The target was the Ner winged helix-turn-helix DNA-binding domain-containing protein from Pseudomonadota.

Target sequence: MKNTREDWHPADIIAAIRKKGSTLTALSRDSGLGASTLSNTLSRRWPKGELIIATMIGVPAWEIWPSRYYNANGELVVPKLRPPKAEA

Starting nanobody, numbered sequentially along the chain: EVQLLESGGGEVQPGGSLRLSCAASGFTVKDFLMSWYRQAPGKQREWVSTIFYSGLLHYAESVKGRFTISRDNAKNTLYLQMSSLRAEDTAVYYCAAANLGRDTGYPWFYWGQGTLVTVKP

Predicted structure:
């Protein structure tokens, strides 16, 4: 099934971050990462980076990257907020 | 063991103020993405505010200018100072921590049990 929403263009993601008063580089540093590290999210699936960007923009990650969150059946596969790992 | 314990909820009149606390153990709040979420009866849990590793503060538009997130790294505690409270702010408020620094998989969310805030007319 074809998803009628396409992933946001990297330029639109960058613009959305700037509208929130930040930059991709600044947000990367604000998240405890190297300055260029968060930009990897633009080119490949990285759930941690997706969470960081989605939190700054204020929309769900699956809205920004539908291709990363919908399966072949067109179903949204969203990580539910899972309990912490069981710890002995 | 990771634990988050919220406190400070209660009943308040419109225009009133409350300060929520989230005492964390088993990790350092500075090393995690610390957030507040809330859930009103019959509604989905919604994001309220986040403090980033560097201390950058970020807020949902509905609370901007009225709520202030902060952390005290020495006490390992996250706070939400709420003012100018409205009826629509009535909800259970949850502290949440997401691991930013460790793994290549999905982020791990830890949640508190929540503290109820009721704004009565």
């Amino acid at each position: 099934m074809k998803n009628t929403r396409e992933d946001w263009h990297p330029a639109d993601i960058i613009a959305a971050i700037r509208k929130k008063g930040s930059t991709l580089t600044a947000l990367s540093r604000d998240s405890g990462l190297g300055a260029s590290t968060l930009s990897n999210t633009l080119s490949r699936r990285w759930p941690k980076g997706e969470l960081i960007i989605a939190t700054m923009i204020g929309v769900p990650a699956w809205e920004i990257w539908p291709s990363r969150y919908y399966n072949a059946n067109g179903e949204l596969v969203v990580p539910k907020l899972r309990p912490p790992k069981a710890e002995a | 063991e990771v634990q988050l314990l919220e406190s400070g909820g209660g009943e308040v009149q419109p225009g009133g103020s409350l300060r929520l606390s989230c005492a964390a153990s088993g990790f350092t709040v500075k090393d995690f993405l610390m957030s507040w979420y809330r859930q009103a009866p019959g509604k989905q849990r919604e994001w309220v505010s986040t403090i980033f590793y560097s201390g950058l503060l970020h807020y949902a538009e509905s609370v901007k200018g009225r709520f202030t997130i902060s952390r005290d790294n020495a006490k390992n505690t996250l706070y939400l100072q709420m003012s100018s409270l409205r009826a629509e702010d009535t909800a259970v408020y949850y502290c949440a921590a997401a691991n930013l620094g460790r793994d290549t998989g999905y982020p791990w969310f830890y949640w508190g049990q929540g503290t109820l805030v009721t704004v009565k007319p």

Every structure and binding effect described here was computed rather than measured.

## Step 1: Leu56Lys and Gly105His

The binder's Leu56, in CDR2, lay against target Asp30, while Gly105, in CDR3, grazed target Pro47. With lysine and histidine in their places, predicted binding was looser, and the starting sequence remained the working design. The variant could not be placed reliably on the target, and the effects of the two replacements could not be separated.

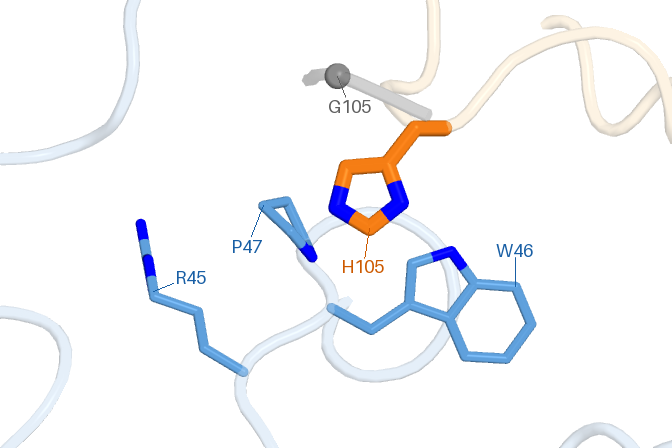
Gly105His near target Arg45, Trp46 and Pro47, with the old residue in gray, the new one in orange and the target's in blue. These views use one predicted model apiece and draw its polar contacts as dashes; the text counts only contacts that most of the models share.

## Step 2: Phe109Asp

Aspartate replaced the CDR3 residue Phe109, which had rested on target Leu51 and Leu81. By the model's reckoning this made a stronger binder, and it became the working design. Asp109 formed a salt bridge with target Lys48, and the binder shifted: its Thr104 and the backbone of its Tyr106 gained hydrogen bonds to that lysine, while its Tyr110 left target Pro84. Pairing the lysine's charge apparently outweighed the lost hydrophobic contacts.

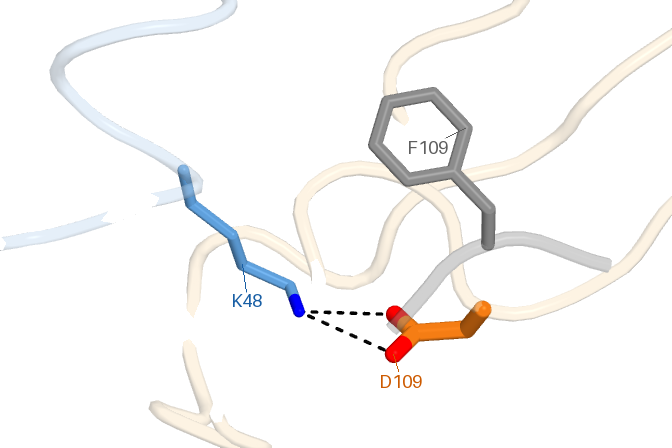
Phe109Asp beside target Lys48, with the old binder laid onto the new pose.

## Step 3: Leu100Trp

Leu100 in CDR3, nestled among target Ser31, Lys48 and Ile52, was exchanged for tryptophan. The variant was predicted to bind far less strongly than the working design and was dropped. No dependable pose emerged, but an indole ring may simply have been too large for the space.

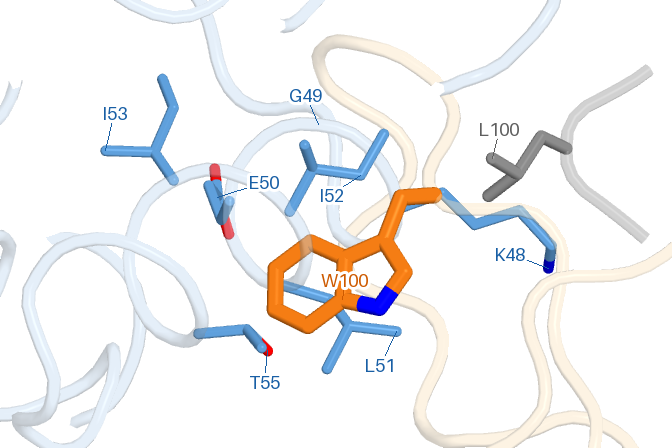
Leu100Trp laid onto the earlier design's pose, near target Lys48, Leu51 and Ile52.

## Step 4: Phe52Val and Leu100Asn

The same leucine became asparagine, and valine replaced CDR2's Phe52, which had leaned on target Leu27 and Asp30. The bottom line was much poorer predicted binding, and neither was kept. There was no trustworthy complex to inspect. Both replacements removed nonpolar surface, so either could have been responsible.

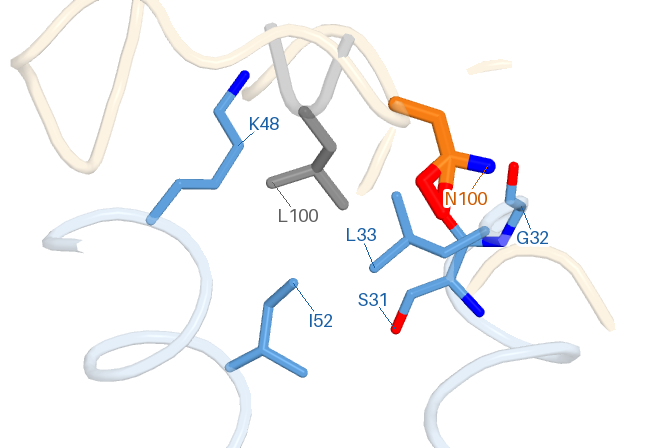
Leu100Asn among target Ser31, Gly32, Leu33, Lys48 and Ile52.

## Step 5: Pro107Asp

Pro107 in CDR3 sat against target Pro47 and Leu51 before aspartate took its place. Set against the working design, the variant was computed to be worse. Asp107 only brushed target Lys48 and Pro79 through Leu81, and the loop's backbone hydrogen bonds to that lysine were rearranged. A carboxylate was probably a poor match for the nonpolar patch that proline had covered.

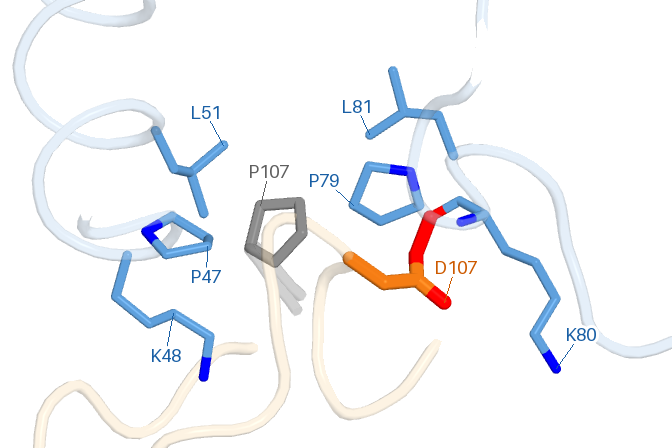
Pro107Asp with target Pro47, Lys48, Leu51 and Pro79 through Leu81.

## Step 6: Pro107Arg

Arginine was next to replace the binder's proline over target Pro47 and Leu51. Modelled binding was far looser than for the working design, with no reliable pose. Since both charges fared badly, the position seemed to prefer something compact and nonpolar.

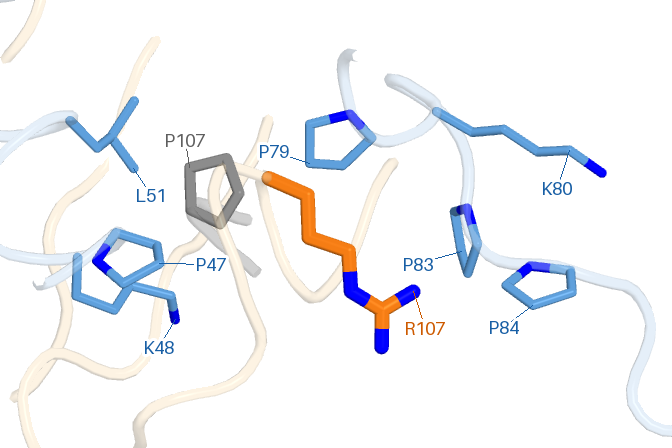
Pro107Arg amid target residues including Pro47, Lys48, Leu51 and Lys80.

## Step 7: Gly105Tyr

The binder's Gly105, in glancing contact with target Pro47, became tyrosine. The model judged this a weaker binder than the working design. The ring only skimmed target Pro47 and Pro79, although the backbone of binder Asn99 gained a hydrogen bond to target Lys48. These contacts did not explain the loss; perhaps the loop needed glycine's flexibility.

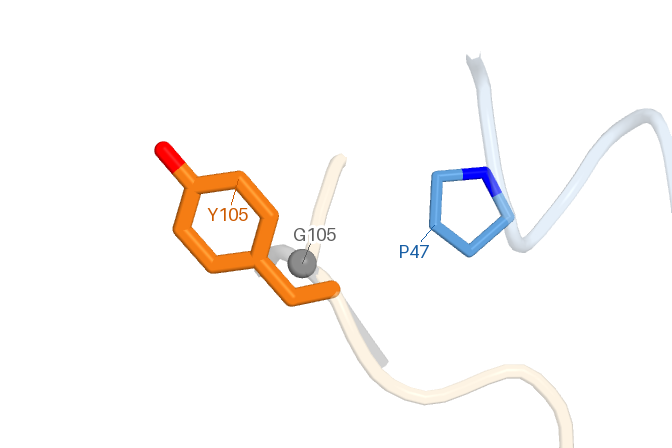
Gly105Tyr next to target Pro47.

## Step 8: Asp103Tyr

Tyrosine replaced Asp103, a CDR3 residue just within reach of target Trp46 and Pro47. The variant was expected to bind less strongly and was set aside. Tyr103 did settle against target Trp46, and backbone hydrogen bonding to target Lys48 passed from binder Tyr106 to Asn99 and Arg102. The contacts offered no clear cause, though losing a negative charge near that lysine may have mattered.

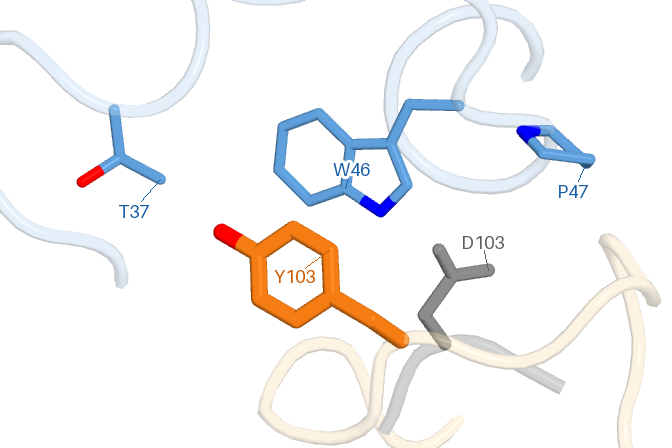
Asp103Tyr with target Thr37, Trp46 and Pro47.

## Step 9: Tyr106Phe and Asp109Glu

These replacements altered two binder partners of target Lys48: Tyr106, bonded through its backbone, and Asp109, which made the salt bridge. The upshot was poorer predicted binding, so the working design stood. The pose moved, leaving Phe106 without a lasting contact and Glu109 against target Leu51, its salt bridge gone. Binder Pro107 and Trp108 came off that leucine, and binder His58 lost a hydrogen bond to target Thr55. Together, two conservative changes seemed enough to unsettle the interface.

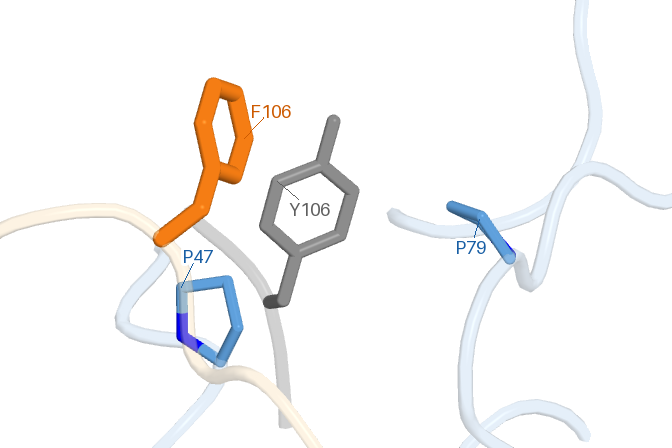
Tyr106Phe near target Pro47 and Pro79.

## Step 10: Ser54Gly

Ser54 in CDR2, here reduced to glycine, had lain against target Asp30 and held it with both a backbone-to-backbone and a side-chain hydrogen bond. Relative to the working design, the prediction was far worse, and it gave no credible pose. Removing the hydroxyl and loosening the backbone plausibly undermined both bonds.

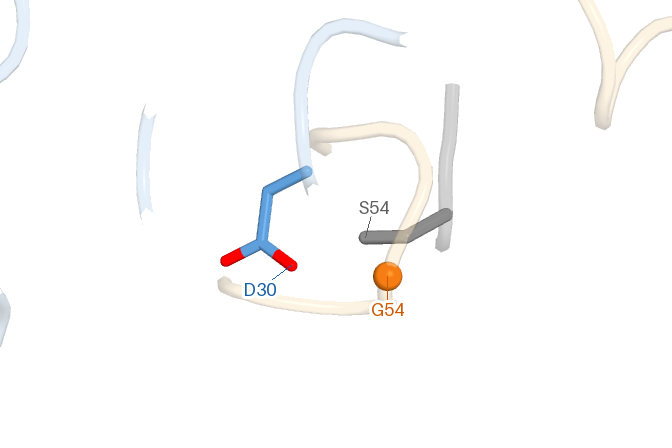
Ser54Gly beside target Asp30.

## Step 11: His58Arg

Arginine replaced CDR2's His58, which had rested on target Thr55 and Met56 and hydrogen-bonded to their backbone. Predicted binding was far tighter, and His58Arg joined the working design. Arg58 kept those interactions despite approaching the like charge of target Lys20. Binder Phe52 gained contacts with target Ser31 and Thr55, and binder Arg102 took over from Tyr106 in bonding to target Lys48. Arginine's reach and positive charge probably suited the backbone carbonyls near the end of the target helix.

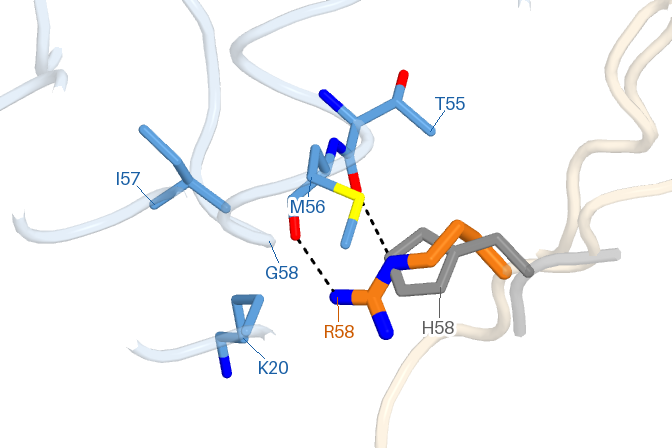
His58Arg with target Lys20 and Thr55 through Gly58.

## Step 12: Asp109Ser

The binder's Asp109, still paired with target Lys48, became serine. In the model this was a much weaker binder, so aspartate stayed. Ser109 touched target Leu81 instead, binder Arg58 let go of target Thr55, and binder Phe52 left target Ser31. The salt bridge may therefore have helped seat CDR2 as well as CDR3.

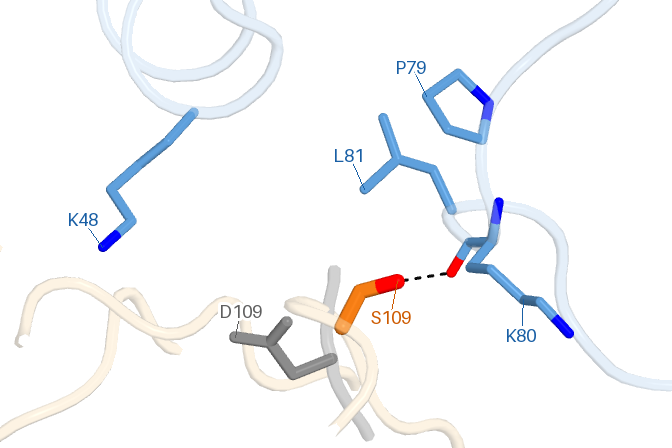
Asp109Ser with target Lys48, Pro79, Lys80 and Leu81.

## Step 13: Thr104Glu and Tyr106Val

In CDR3, glutamate replaced Thr104, a hydrogen-bond partner of target Lys48, and valine replaced Tyr106, which by now lay on target Pro83 and Pro84. The pair was predicted to bind less strongly and was not carried forward. Glu104 hardly reached the lysine, and Val106 only grazed target Pro47, Lys48 and Lys80. Either the lost hydrogen bond or the lost ring could have accounted for the result.

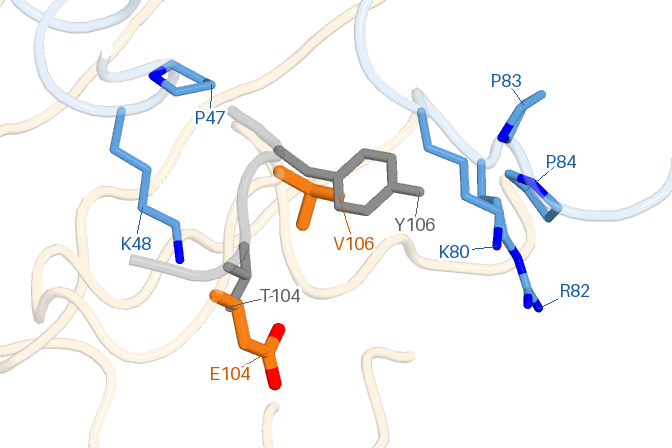
Thr104Glu and Tyr106Val near target Pro47, Lys48, Lys80, Pro83 and Pro84.

## Step 14: Pro107Ala and Trp108Ile

Binder Pro107 had covered target Pro47, Leu51 and Pro79, and its neighbor Trp108 had shared that leucine. With alanine and isoleucine in their places, the net result was improved predicted binding, and both entered the working design. Ala107 retained target Pro47 and Leu51, Ile108 stayed on the leucine, and binder Tyr106 regained its backbone hydrogen bond to target Lys48. Smaller nonpolar residues may have let the loop settle better, though neither replacement was tested alone.

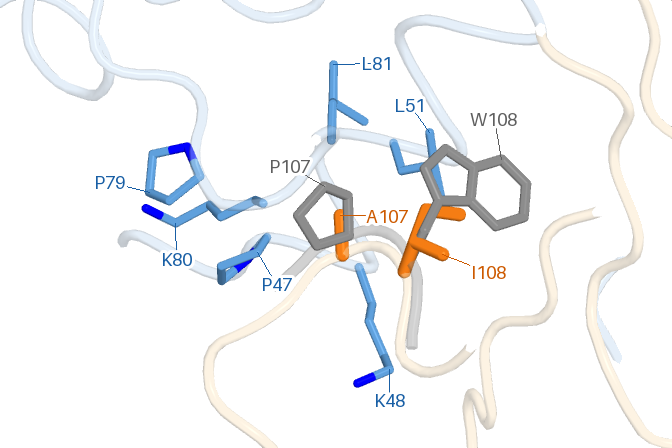
Pro107Ala and Trp108Ile with target Pro47, Lys48, Leu51 and Pro79 through Leu81.

## Step 15: Leu33Trp and Tyr53Asp

Tryptophan replaced CDR1's Leu33, which touched target Leu51. Aspartate replaced CDR2's Tyr53, which lay over target Ser31 and Gly32 and shared a backbone hydrogen bond with target Asp30. Compared with the working design, the variant was computed to be far worse and could not be positioned with confidence. Crowding by tryptophan and repulsion between the two aspartates were both possible causes.

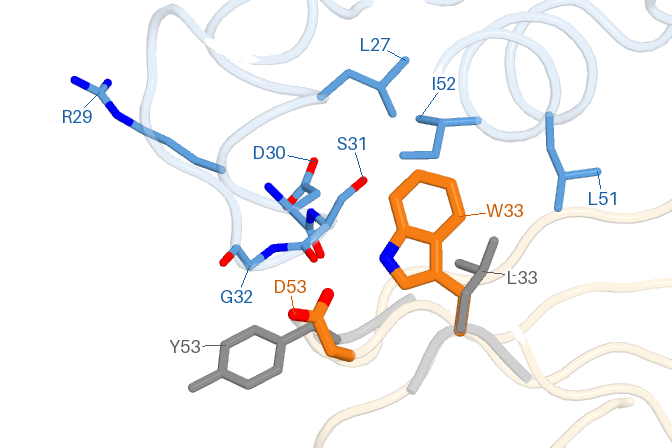
Leu33Trp and Tyr53Asp laid onto the earlier design's pose, near target Asp30, Ser31, Gly32 and Leu51.

## Step 16: Phe52Met and Gly105Leu

Binder Phe52, spanning target Leu27, Asp30, Ser31 and Thr55, became methionine, while binder Gly105, at the edge of target Pro47, became leucine. Modelled binding was far looser than for the working design. Met52 kept only target Leu27 and Thr55, Leu105 added no contact, and binder Leu56 slid from target Asp30 to Met56. The loss could have reflected the missing aromatic face, a less flexible CDR3, or both.

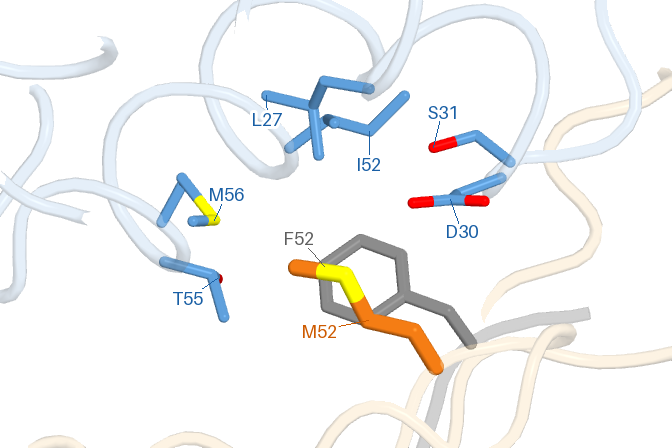
Phe52Met among target Leu27, Asp30, Ser31, Ile52, Thr55 and Met56.

## Step 17: Tyr53Phe and Leu100Lys

This step removed the hydroxyl from binder Tyr53, which lay along target Asp30 through Gly32, and put lysine where binder Leu100 met target Ser31, Lys48 and Ile52. The model rated the variant a much weaker binder than the working design. Phe53 preserved the tyrosine's contacts, whereas Lys100 abandoned the leucine's for target Gly32. That cast suspicion on a positive charge beside target Lys48, although the pairing left it unproven.

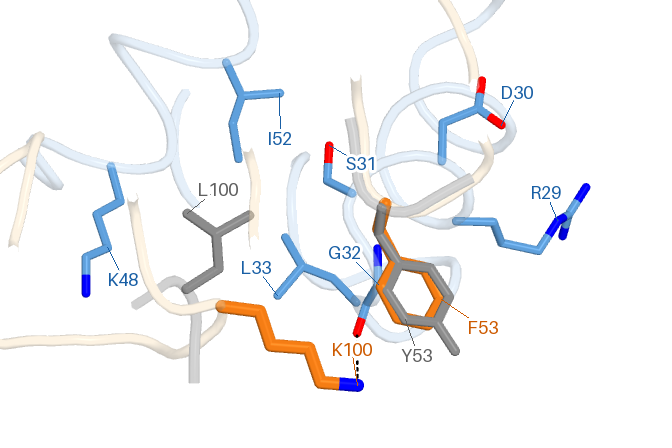
Tyr53Phe and Leu100Lys with target Arg29 through Leu33, Lys48 and Ile52.

## Step 18: Asp109Glu

Glutamate, this time alone, replaced binder Asp109 opposite target Lys48. The variant was expected to bind less strongly, and aspartate was retained. The salt bridge survived, and binder Asn99 added a backbone hydrogen bond to the same lysine, so the contacts did not account for the decline. The extra methylene may have made the bridge costlier to hold in place.

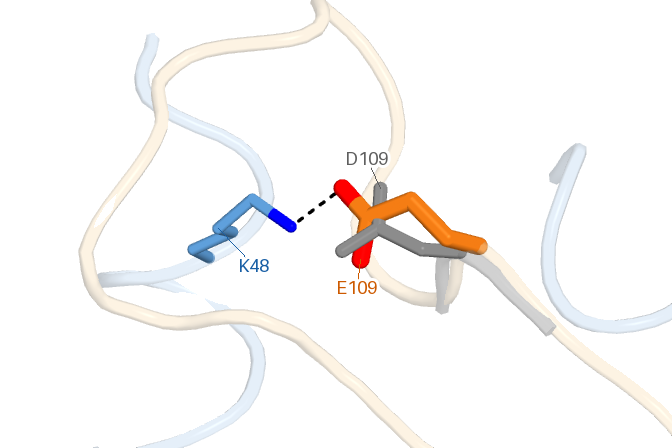
Asp109Glu beside target Lys48.

## Step 19: Leu56Asn

Asparagine replaced the CDR2 leucine that rested against target Asp30. The verdict was much poorer predicted binding, and Leu56 stayed. Asn56 hydrogen-bonded to the aspartate, but binder Phe52 lost touch with target Ser31. A hydrogen bond competing with water was presumably a poor trade for leucine's nonpolar packing.

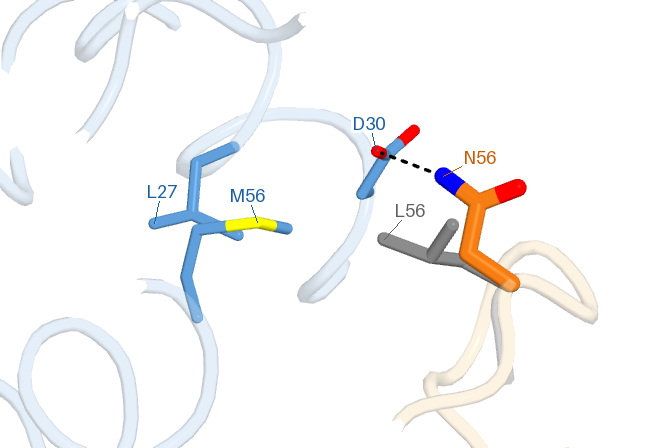
Leu56Asn with target Leu27, Asp30 and Met56.

## The resulting design and what the target wants

The best design carried His58Arg, Pro107Ala, Trp108Ile and Phe109Asp. It was predicted to bind far better than the start, with a confidently modelled interface.

Final sequence: EVQLLESGGGEVQPGGSLRLSCAASGFTVKDFLMSWYRQAPGKQREWVSTIFYSGLLRYAESVKGRFTISRDNAKNTLYLQMSSLRAEDTAVYYCAAANLGRDTGYAIDYWGQGTLVTVKP

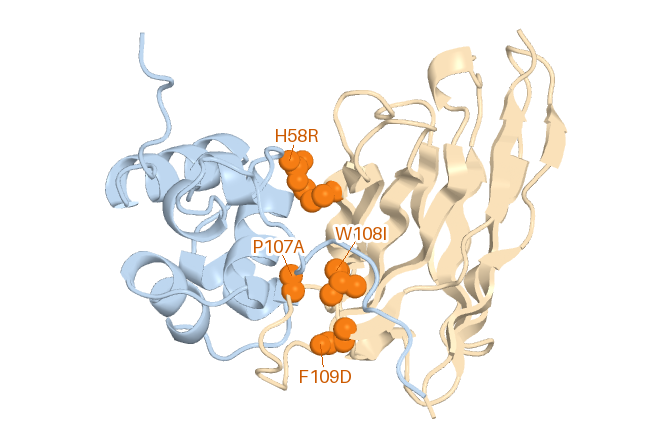
The whole final complex, with the target in pale blue, the binder in pale orange and the side chains that differ from the start as orange spheres.

The predictions favored a binder that held two neighboring patches. In CDR2, facing target Asp30 through Gly32 and the helix end at Thr55 and Met56, they preferred serine at 54 for its hydrogen bonds, leucine at 56 for packing, and arginine at 58 to engage the target backbone. Aromatic rings at binder positions 52 and 53 also appeared useful, though these were only changed alongside other residues.

In CDR3, the predictions favored surrounding target Lys48 with the binder's Asp109, Thr104 and loop backbone, with aspartate preferred to glutamate, serine or phenylalanine at 109. They also favored modest nonpolar side chains: leucine at 100 against target Ile52, and the combination of alanine at 107 and isoleucine at 108 over the target's Pro47 and Leu51 patch.

They disfavored either charge at binder position 107, tyrosine at 103, and every variant that replaced Leu100 or Gly105. An added hydrogen bond or ring contact was no guarantee of better predicted binding, particularly when it came at the expense of existing packing.